The target is the PpiC domain of the chaperone SurA from Colwellia psychrerythraea: NVEYHLGHILIEFPADASQEDLAAAKTRATKVVELLNDGSDFAKIAITSSGDANALKGGDLGWKNINEMPTLFSELINDKPKDTIVGPIRTGLGYSIVKVLD

The starting binder is an antibody Fv: VH: QVQLQQSGPRLVRPSQTLSLTCAISGDSITNSKRIWSWIRQSPSRGLEWLGRTYYVGRWRNDYAVSVKSRITVNPDTSRNQFTLQLNSVTPEDTALYYCARALYNVFKTGDLFDYWGQGTLVTVSS VL: QSALTQPASVSGSPGQSITISCTGTSSDVDLWNFVSWYQQHPDKAPKVLLYEASKRPSGVSSRFSGSKSGNTASLTISGLQAEDQADYHCSSFAVGQPNVFGGGTKLTVL

Here is the predicted structure of the unmutated complex.
């Protein structure tokens, strides 16, 4: 029953990614997390850096129930305060970075 | 109730293009929470994901590396269907072909195929 | 060749428990959090048994359970029944591919 307002940034790698492409994506994702932890605006970074469909909306996913997300993410988000940054988390096509917006 | 109905020829000659259609009822091909996929199955390779198409403000496609140079998956919004085209087929493309729906996951944690078509056995032979 | 390796066949008697393994070559352990399992009866399309390694969709019996360790995911079927005789497929993702399937396992109920 707990809901969180979430933001998401996806740092994609291509379907035919080489090991170099994977390393580059990880480096970009790590840098994004560093910028966010240093106070950079999540929405602006999402617009410029995210390959996700929500990028032009500042990465805004809206309100999500904790049960609507993969367990890996929900365990890292559960009971976390506003402005918590989670990630980068490796997925099949990229690195996911999640922010608790509310 | 969601149903995926497949159609297309069952015999294709080597070097020709394999073309299959998957018609959707009970859902919309432009549903942004869905991914529309082609998967094939053969005794020697088991289930093999081939590619997908989906709409998230614009159309996106992803294809398996093994067939990327030969495959196209196209949506047809006016008919609420999507197609598979596989060029330059060989006998190794003989398989039971399925279309399948997956739930879109913005976290990209992999596709979960919850509805499948009935399957079409395509033989590639001269 | 499949990126996920399953035994070609397993067998068990009614009432027993059996386990089907799904092993990959990737050292990226995070991939194993997202393994799915499908059951496929003869002449039917596969259907979902488990997702995210161990979660069951509504309507799937609790006799089906999943786990993971290292590069291996496991499907366990307890209280084996005749209708469990089917092919079982694991699925995950791999580098450059959002979906990859194991080679499949034929379960025979003796």
């Amino acid at each position: 029953n707990v809901e969180y307002h979430l933001g998401h940034i996806l740092i994609e790698f291509p379907a035919d990614a080489s090991q170099e492409d994977l390393a580059a994506a990880k480096t970009r994702a790590t840098k994004v997390v560093e910028l966010l932890n240093d106070g950079s605006d999540f929405a602006k970074i999402a617009i410029t850096s995210s390959g996700d469909a929500n990028a032009l909306k500042g990465g805004d996913l809206g309100w999500k129930n904790i049960n609507e997300m993969p367990t890996l993410f929900s365990e890292l988000i559960n009971d976390k305060p506003k402005d918590t940054i989670v990630g980068p988390i490796r997925t099949g096509l990229g690195y996911s970075i999640v922010k608790v917006l509310d | 109730q969601v149903q995926l109905q497949q159609s297309g020829p069952r015999l294709v000659r080597p070097s020709q293009t394999l073309s299959l259609t998957c018609a959707i009822s009970g859902d919309s091909i432009t549903n942004s929470k869905r991914i529309w996929s082609w998967i094939r199955q053969s005794p020697s390779r088991g289930l093999e994901w081939l590619g997908r198409t989906y709409y998230v403000g614009r159309w996106r496609n992803d294809y398996a590396v093994s067939v990327k140079s030969r495959i196209t998956v196209n949506p047809d919004t006016s008919r609420n269907q999507f197609t598979l085209q596989l060029n330059s087929v060989t006998p190794e493309d003989t398989a039971l072909y399925y279309c399948a729906r997956a739930l879109y996951n913005v976290f990209k944690t992999g596709d979960l195929f919850d509805y499948w078509g009935q399957g079409t056995l395509v033989t590639v032979s001269s | 060749q499949s990126a996920l390796t399953q035994p070609a066949s397993v067998s068990g008697s009614p009432g027993q428990s059996i386990t089907i393994s799904c092993t990959g070559t990737s050292s990226d352990v995070d991939l194993w959090n997202f393994v799915s399992w499908y059951q496929q009866h003869p002449d039917k399309a596969p259907k979902v048994l488990l997702y995210e390694a161990s979660k069951r969709p509504s309507g799937v019996s609790s006799r089906f359970s999943g786990s993971k360790s290292g590069n291996t995911a496991s499907l366990t079927i307890s209280g084996l029944q005749a209708e469990d005789q089917a092919d079982y497929h694991c699925s995950s993702f791999a580098v450059g591919q959002p979906n990859v399937f194991g080679g499949g396992t034929k379960l025979t109920v003796l």

The site includes a largely hydrophobic group of target residues (L6, H8, L61, M69, F73, I77 and V98), loops at F13 to S18, G51 to A53 and G92 to L93, and charged side chains such as E12 and R90. Target residues have no prefix, while binder residues take H: or L: for the heavy or light chain, each numbered sequentially. All structures and outcomes here come from computation, not measurement.

Problem: The starting design has no reliable placement on the target. What happens with the replacements H:K108I in CDR-H3 and L:F93S and L:G96H in CDR-L3?

Solution: The variant ranks just as poorly. It too is unplaced, leaving no contacts to interpret, and the starting design is kept.

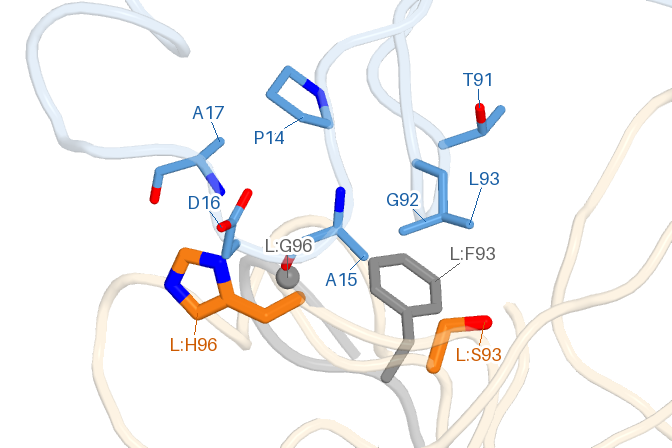
L:G96H and L:F93S near target A15, A17 and G92, with old side chains gray, new ones orange and target residues blue. Throughout, dashed lines are the polar contacts of just the one model drawn; some don't hold up in repeat predictions, and the text doesn't count them.

Problem: From the same unplaced start, how do H:R60K in CDR-H2, H:K108P in CDR-H3 and L:V95A in CDR-L3 fare?

Solution: They rank better, giving a new best design so far. H:P108 rests against L10, T91 and L93, and its backbone hydrogen-bonds to T91. H:K60 bonds to the G51 backbone, and L:A95 meets L22. Proline may stiffen the loop and suit this mostly nonpolar patch, though its share cannot be separated from the others.

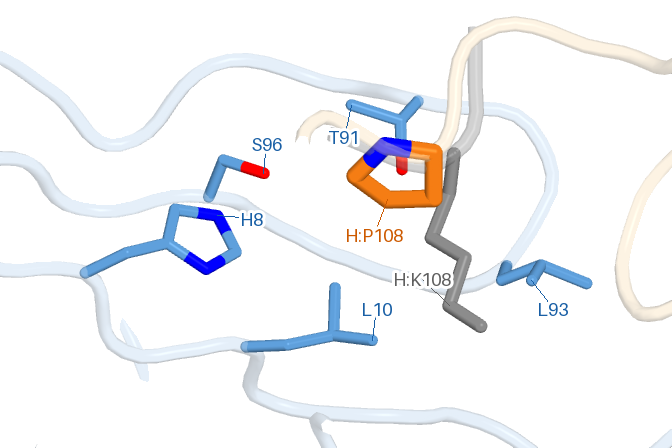
H:K108P with target L10, T91 and L93.

Problem: In CDR-L3, L:A94 grazes G92 and L:A95 lies against L22. What comes of enlarging both, through L:A94I and L:A95V?

Solution: The variant ranks worse, so both alanines stay. No dependable binding position is predicted, perhaps because branched side chains crowd this part of the loop.

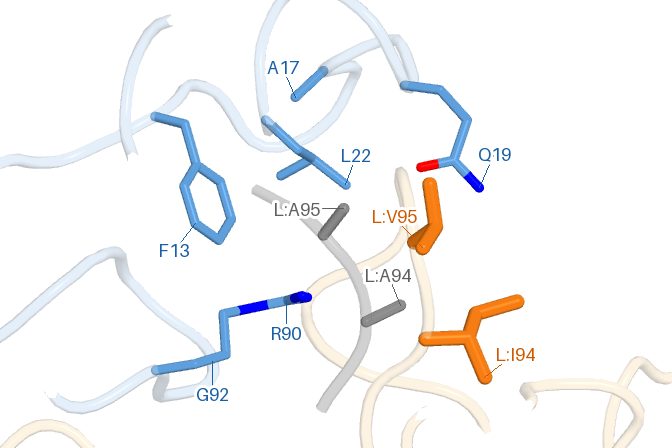
L:A94I and L:A95V near target L22, R90 and G92.

Problem: H:Y54 in CDR-H2 makes no consistent contact, H:K60 bonds to G51, H:T109 in CDR-H3 touches P70, and L:P98 in CDR-L3 touches L93. What do H:Y54L, H:K60R, H:T109Q and L:P98A do together?

Solution: The combination ranks better and is carried forward. The binder shifts, and H:R60 forms a salt bridge with E12 and hydrogen bonds to the F13 and L93 backbones. L:A98 meets A15, H:R52 bonds to the G92 backbone, and H:L54 and H:Q109 only brush the target. Arginine's ability to engage several acceptors at once may contribute.

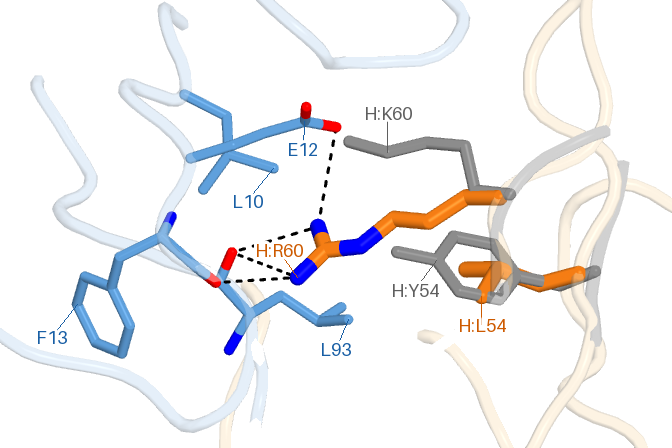
H:K60R and H:Y54L near target E12, F13 and L93, with the old binder superimposed on the new pose.

Problem: H:V56 in CDR-H2 sits against D52 and A53. Does the extra carbon of H:V56L matter?

Solution: It does: leucine ranks better and joins the best design so far. H:L56 touches only A53, and some packing elsewhere disappears, so the contacts do not explain the gain.

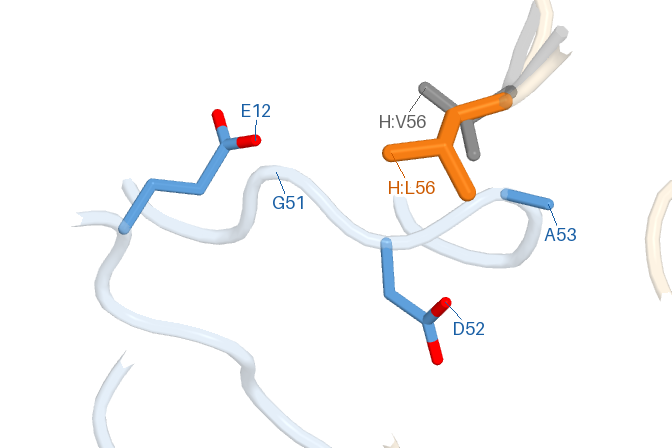
H:V56L beside target G51, D52 and A53.

Problem: H:R60 pairs with E12, H:Q109 now rests on P70, and L:F34 in CDR-L1 contacts L72. What follows from H:R60D, H:Q109T and L:F34W?

Solution: This set ranks far worse and is dropped. The binder's placement becomes uncertain. Aspartate would put a negative charge beside E12, a plausible cause, although the bulkier tryptophan or the threonine could also matter.

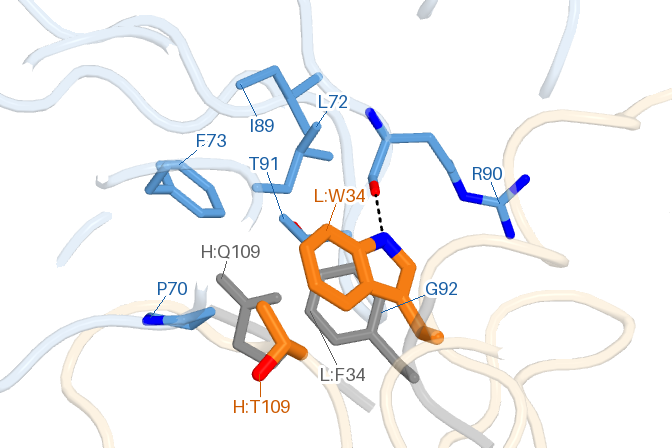
L:F34W and H:Q109T near target P70, L72 and G92.

Problem: H:L56 leans on A53. How does a positive charge, H:L56K, fare there?

Solution: Lysine ranks far worse, and leucine stays. This replacement alone leaves no credible predicted complex. A charged group is probably a poor partner for the methyl of A53.

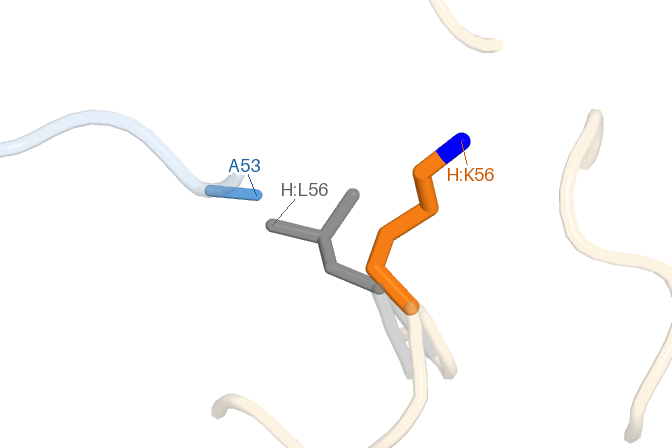
H:L56K and target A53, with the old binder superimposed on the new pose.

Problem: L:K55 in CDR-L2 hydrogen-bonds to T71. What is the effect of trimming it with L:K55A?

Solution: The variant ranks about the same and is not adopted. Alanine has no lasting contact, while H:R52 gains one with L93 and H:V106 with E68. The lysine's bond seems dispensable, or else offset by these gains.

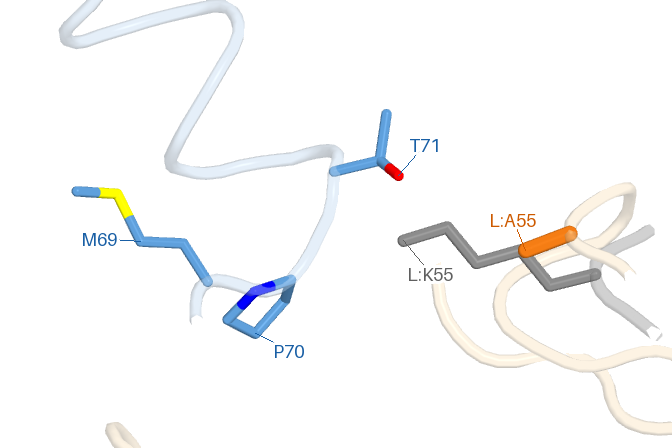
L:K55A near target M69, P70 and T71.

Problem: H:Y104 in CDR-H3 bonds to D52 and touches L93, L:F93 covers R90, T91 and G92, and L:G96 bonds backbone to backbone with A17. Where do H:Y104R, L:F93N and L:G96F lead?

Solution: They rank worse and are set aside. H:R104 forms a salt bridge with D52 and L:F96 reaches Q19 and L22, but L:N93 merely skims G92, and the salt bridge from L:D28 to R90 is gone. Losses around R90 may outweigh the gains.

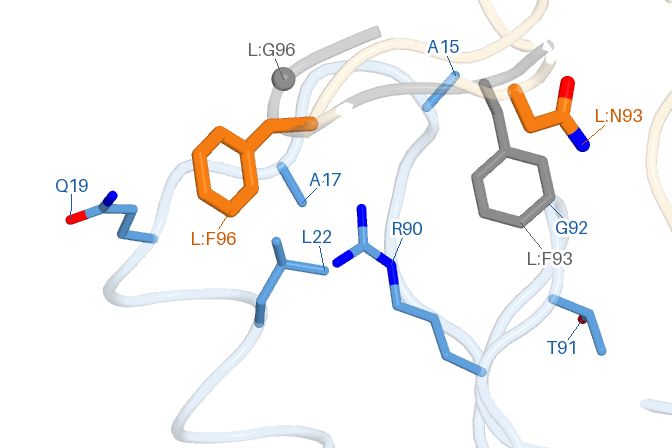
L:G96F and L:F93N with target Q19, L22, R90 and G92.

Problem: H:S32 in CDR-H1 just reaches A53. What does H:S32D change?

Solution: The ranking hardly moves, and serine is retained. H:D32 sits more fully against A53, while H:Y104 loses its bond to D52. This position appears peripheral enough to accept either small polar residue.

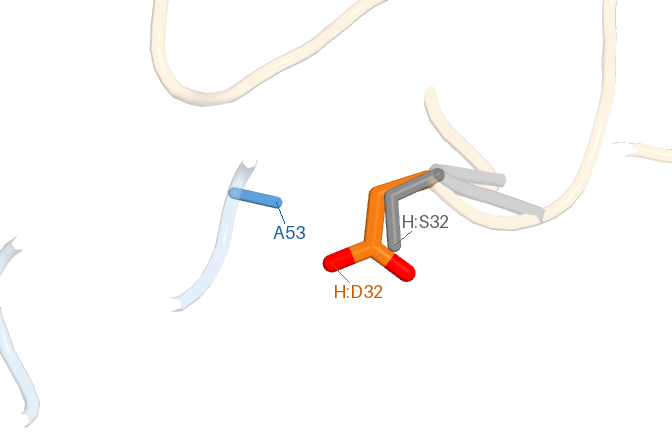
H:S32D beside target A53.

Problem: H:Q109 lies on P70, and L:G96 bonds to the A17 backbone. How does H:Q109S do alongside L:G96F?

Solution: The pair ranks better, and both enter the best design so far. H:S109 makes a backbone hydrogen bond with G92, and L:F96 lies across S18 and Q19. Nearby, H:N105 bonds to the E68 backbone and H:V106 meets E68 and M69. The smaller serine may let CDR-H3 settle, but neither replacement is tested alone. L:G96F also belongs to an earlier variant that ranks worse, so its companions matter.

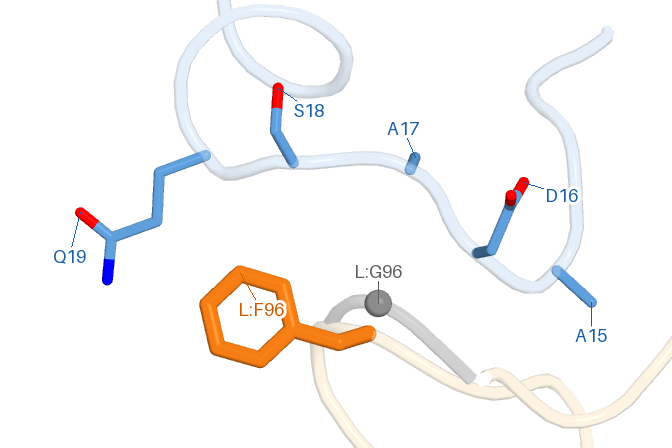
L:G96F with target A17, S18 and Q19.

Problem: H:F107 in CDR-H3 sits among L6, H8, L61, M69, F73, I77 and V98, while L:A98 touches A15. What happens with H:F107L and L:A98D?

Solution: The result ranks far worse, and neither is kept. The binder has no convincing position. Leucine may underfill the hydrophobic pocket, aspartate may bury a charge against A15, or both.

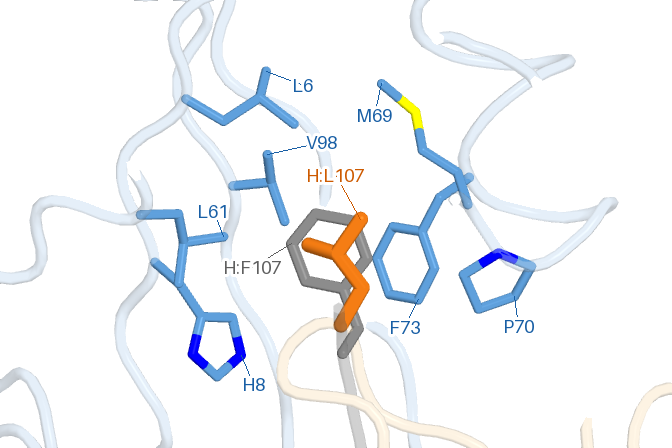
H:F107L among target L6, H8, L61, M69, F73 and V98.

Problem: H:R58 in CDR-H2 forms a salt bridge with E12 and bonds to the G51 backbone, and L:F96 covers S18 and Q19. How do H:R58H and L:F96L compare?

Solution: They rank far worse and are discarded. H:H58 still hydrogen-bonds to E12 and touches G51, but without the salt bridge, and L:L96 retains only Q19. H:N105 and H:V106 also lose contacts with E68. Shorter and mostly neutral, histidine is probably a weak substitute beside the acid.

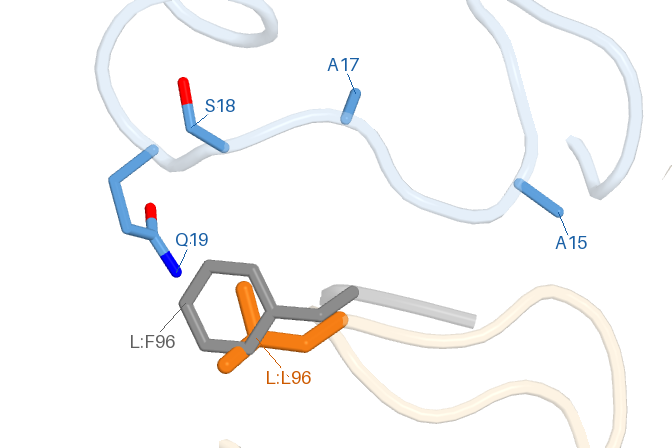
L:F96L near target S18 and Q19.

Problem: H:L56 touches A53, H:P108 fits against H8, T91 and L93, and L:F96 lies on S18 and Q19. What if H:L56V, H:P108K and L:F96G restore the starting residues?

Solution: The reversion ranks far worse and is not kept. H:V56 contacts D52 and A53, but H:K108 only grazes P70 and L:G96 makes glancing contacts. H:R52 and H:R58 lose their bonds to the target backbone. Lost proline and phenylalanine packing may add to the disadvantage already seen for valine.

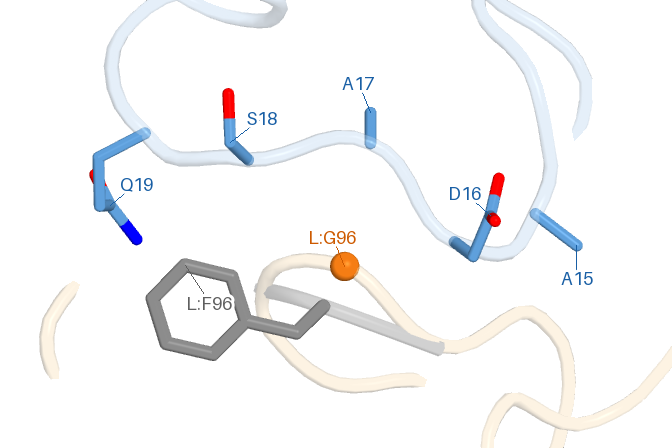
L:F96G along target A15 to Q19.

Problem: L:D30 in CDR-L1 brushes R90, while H:L56 meets A53 and L:F96 meets S18 and Q19. What results from H:L56A, L:D30N and L:F96P?

Solution: This variant ranks far worse, leaving the best design so far unchanged. Its placement is unreliable. Alanine may be too short to pack well, and proline both removes an aromatic ring and constrains the CDR-L3 backbone.

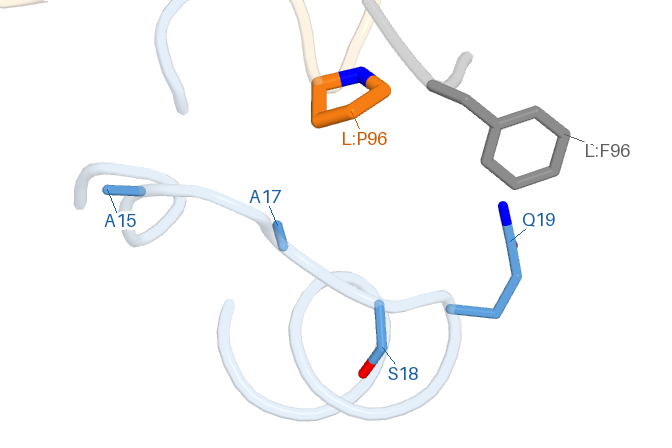
L:F96P near target A17, S18 and Q19.

Problem: H:G57 has no stable contact, H:R58 engages E12 and G51, H:Y104 touches L93, and L:Q97 bonds backbone to backbone with A15. How do H:G57S, H:R58Y, H:Y104F and L:Q97N fare?

Solution: Together they rank far worse, and none is retained. No trustworthy complex emerges. As with histidine, removing the arginine's charge from beside E12 is a suspect, though replacing glycine could also distort CDR-H2.

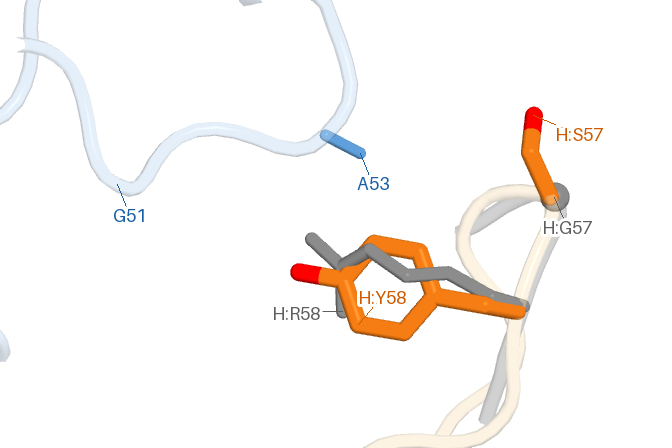
H:R58Y and H:G57S near target G51 and A53, with the old binder superimposed on the new pose.

Problem: H:L56 rests against A53. What does a larger hydrophobic side chain, H:L56W, do?

Solution: Tryptophan ranks far worse, so leucine remains. The binder is no longer placed with confidence, possibly because the ring is too large. Taken with valine and lysine, this suggests a narrow preference for leucine's size and nonpolar character.

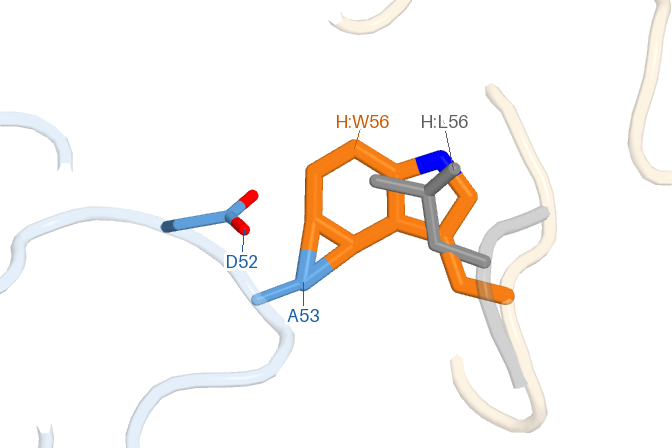
H:L56W near target D52 and A53, with the old binder superimposed on the new pose.

Problem: L:N33 in CDR-L1 touches L72, L:E52 in CDR-L2 touches P70 and bonds to the T71 backbone, and L:F96 covers S18 and Q19. What about L:N33Y, L:E52L and L:F96Q?

Solution: The variant ranks worse and is passed over. L:Y33 contacts T71 and L72, and L:Q96 bonds to the D16 and A17 backbones. However, L:L52 loses the T71 bond, and H:N105 and H:V106 lose contacts around E68. The new bonds apparently do not compensate.

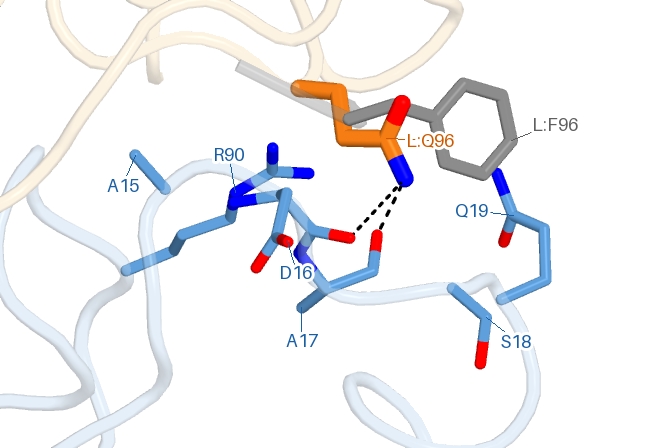
L:F96Q with target D16, A17, S18 and Q19.

Problem: H:R52, H:N105, L:E52 and L:Q97 bond to the target backbone at G92, E68, T71 and A15, respectively. What follows from H:R52W, H:N105H, L:E52S and L:Q97L?

Solution: These rank far worse and are left out. With no reliable placement, the cause is unclear, but disturbing several hydrogen bonds while adding a bulky tryptophan could account for it.

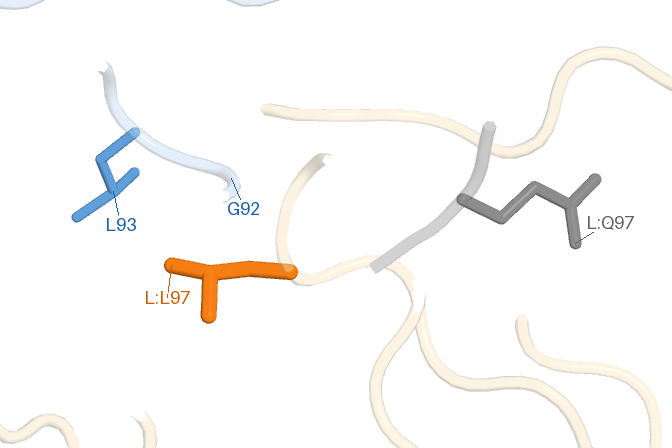
L:Q97L with target G92 and L93, with the old binder superimposed on the new pose.

The best design overall carries H:Y54L, H:V56L, H:K108P, H:T109S, L:V95A, L:G96F and L:P98A. It ranks far better than the start, with moderate confidence in its predicted interface.

Its sequence is: VH: QVQLQQSGPRLVRPSQTLSLTCAISGDSITNSKRIWSWIRQSPSRGLEWLGRTLYLGRWRNDYAVSVKSRITVNPDTSRNQFTLQLNSVTPEDTALYYCARALYNVFPSGDLFDYWGQGTLVTVSS VL: QSALTQPASVSGSPGQSITISCTGTSSDVDLWNFVSWYQQHPDKAPKVLLYEASKRPSGVSSRFSGSKSGNTASLTISGLQAEDQADYHCSSFAAFQANVFGGGTKLTVL

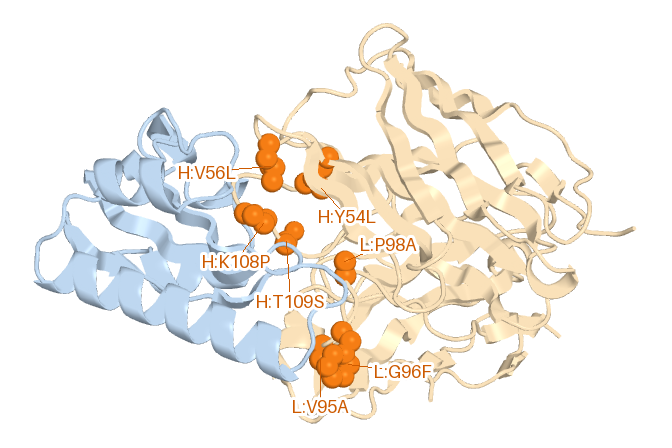
The final complex, with the target pale blue, the binder pale orange and side chains that differ from the start as orange spheres.

Against this target, the predictions favor a hydrophobic CDR-H3 tip: aromatic H:F107 in the pocket around L61, M69 and F73, H:P108 against T91 and L93, and small H:S109 beside G92. In CDR-H2, they favor arginines at H:58 and H:60 to pair with E12 and the nearby backbone, and leucine at H:56 against A53. On the light chain, they favor aromatic rings at L:93 and L:96, small residues at L:94, L:95 and L:98, and an acidic L:D28 facing R90.

They disfavor lysine or tryptophan at H:56, the position with the clearest evidence from single replacements. The other cautions rest on combined changes: avoid removing positive charge near E12, shrinking H:F107, placing an acid against A15, returning lysine to H:108, or giving up several hydrogen bonds to the target backbone at once.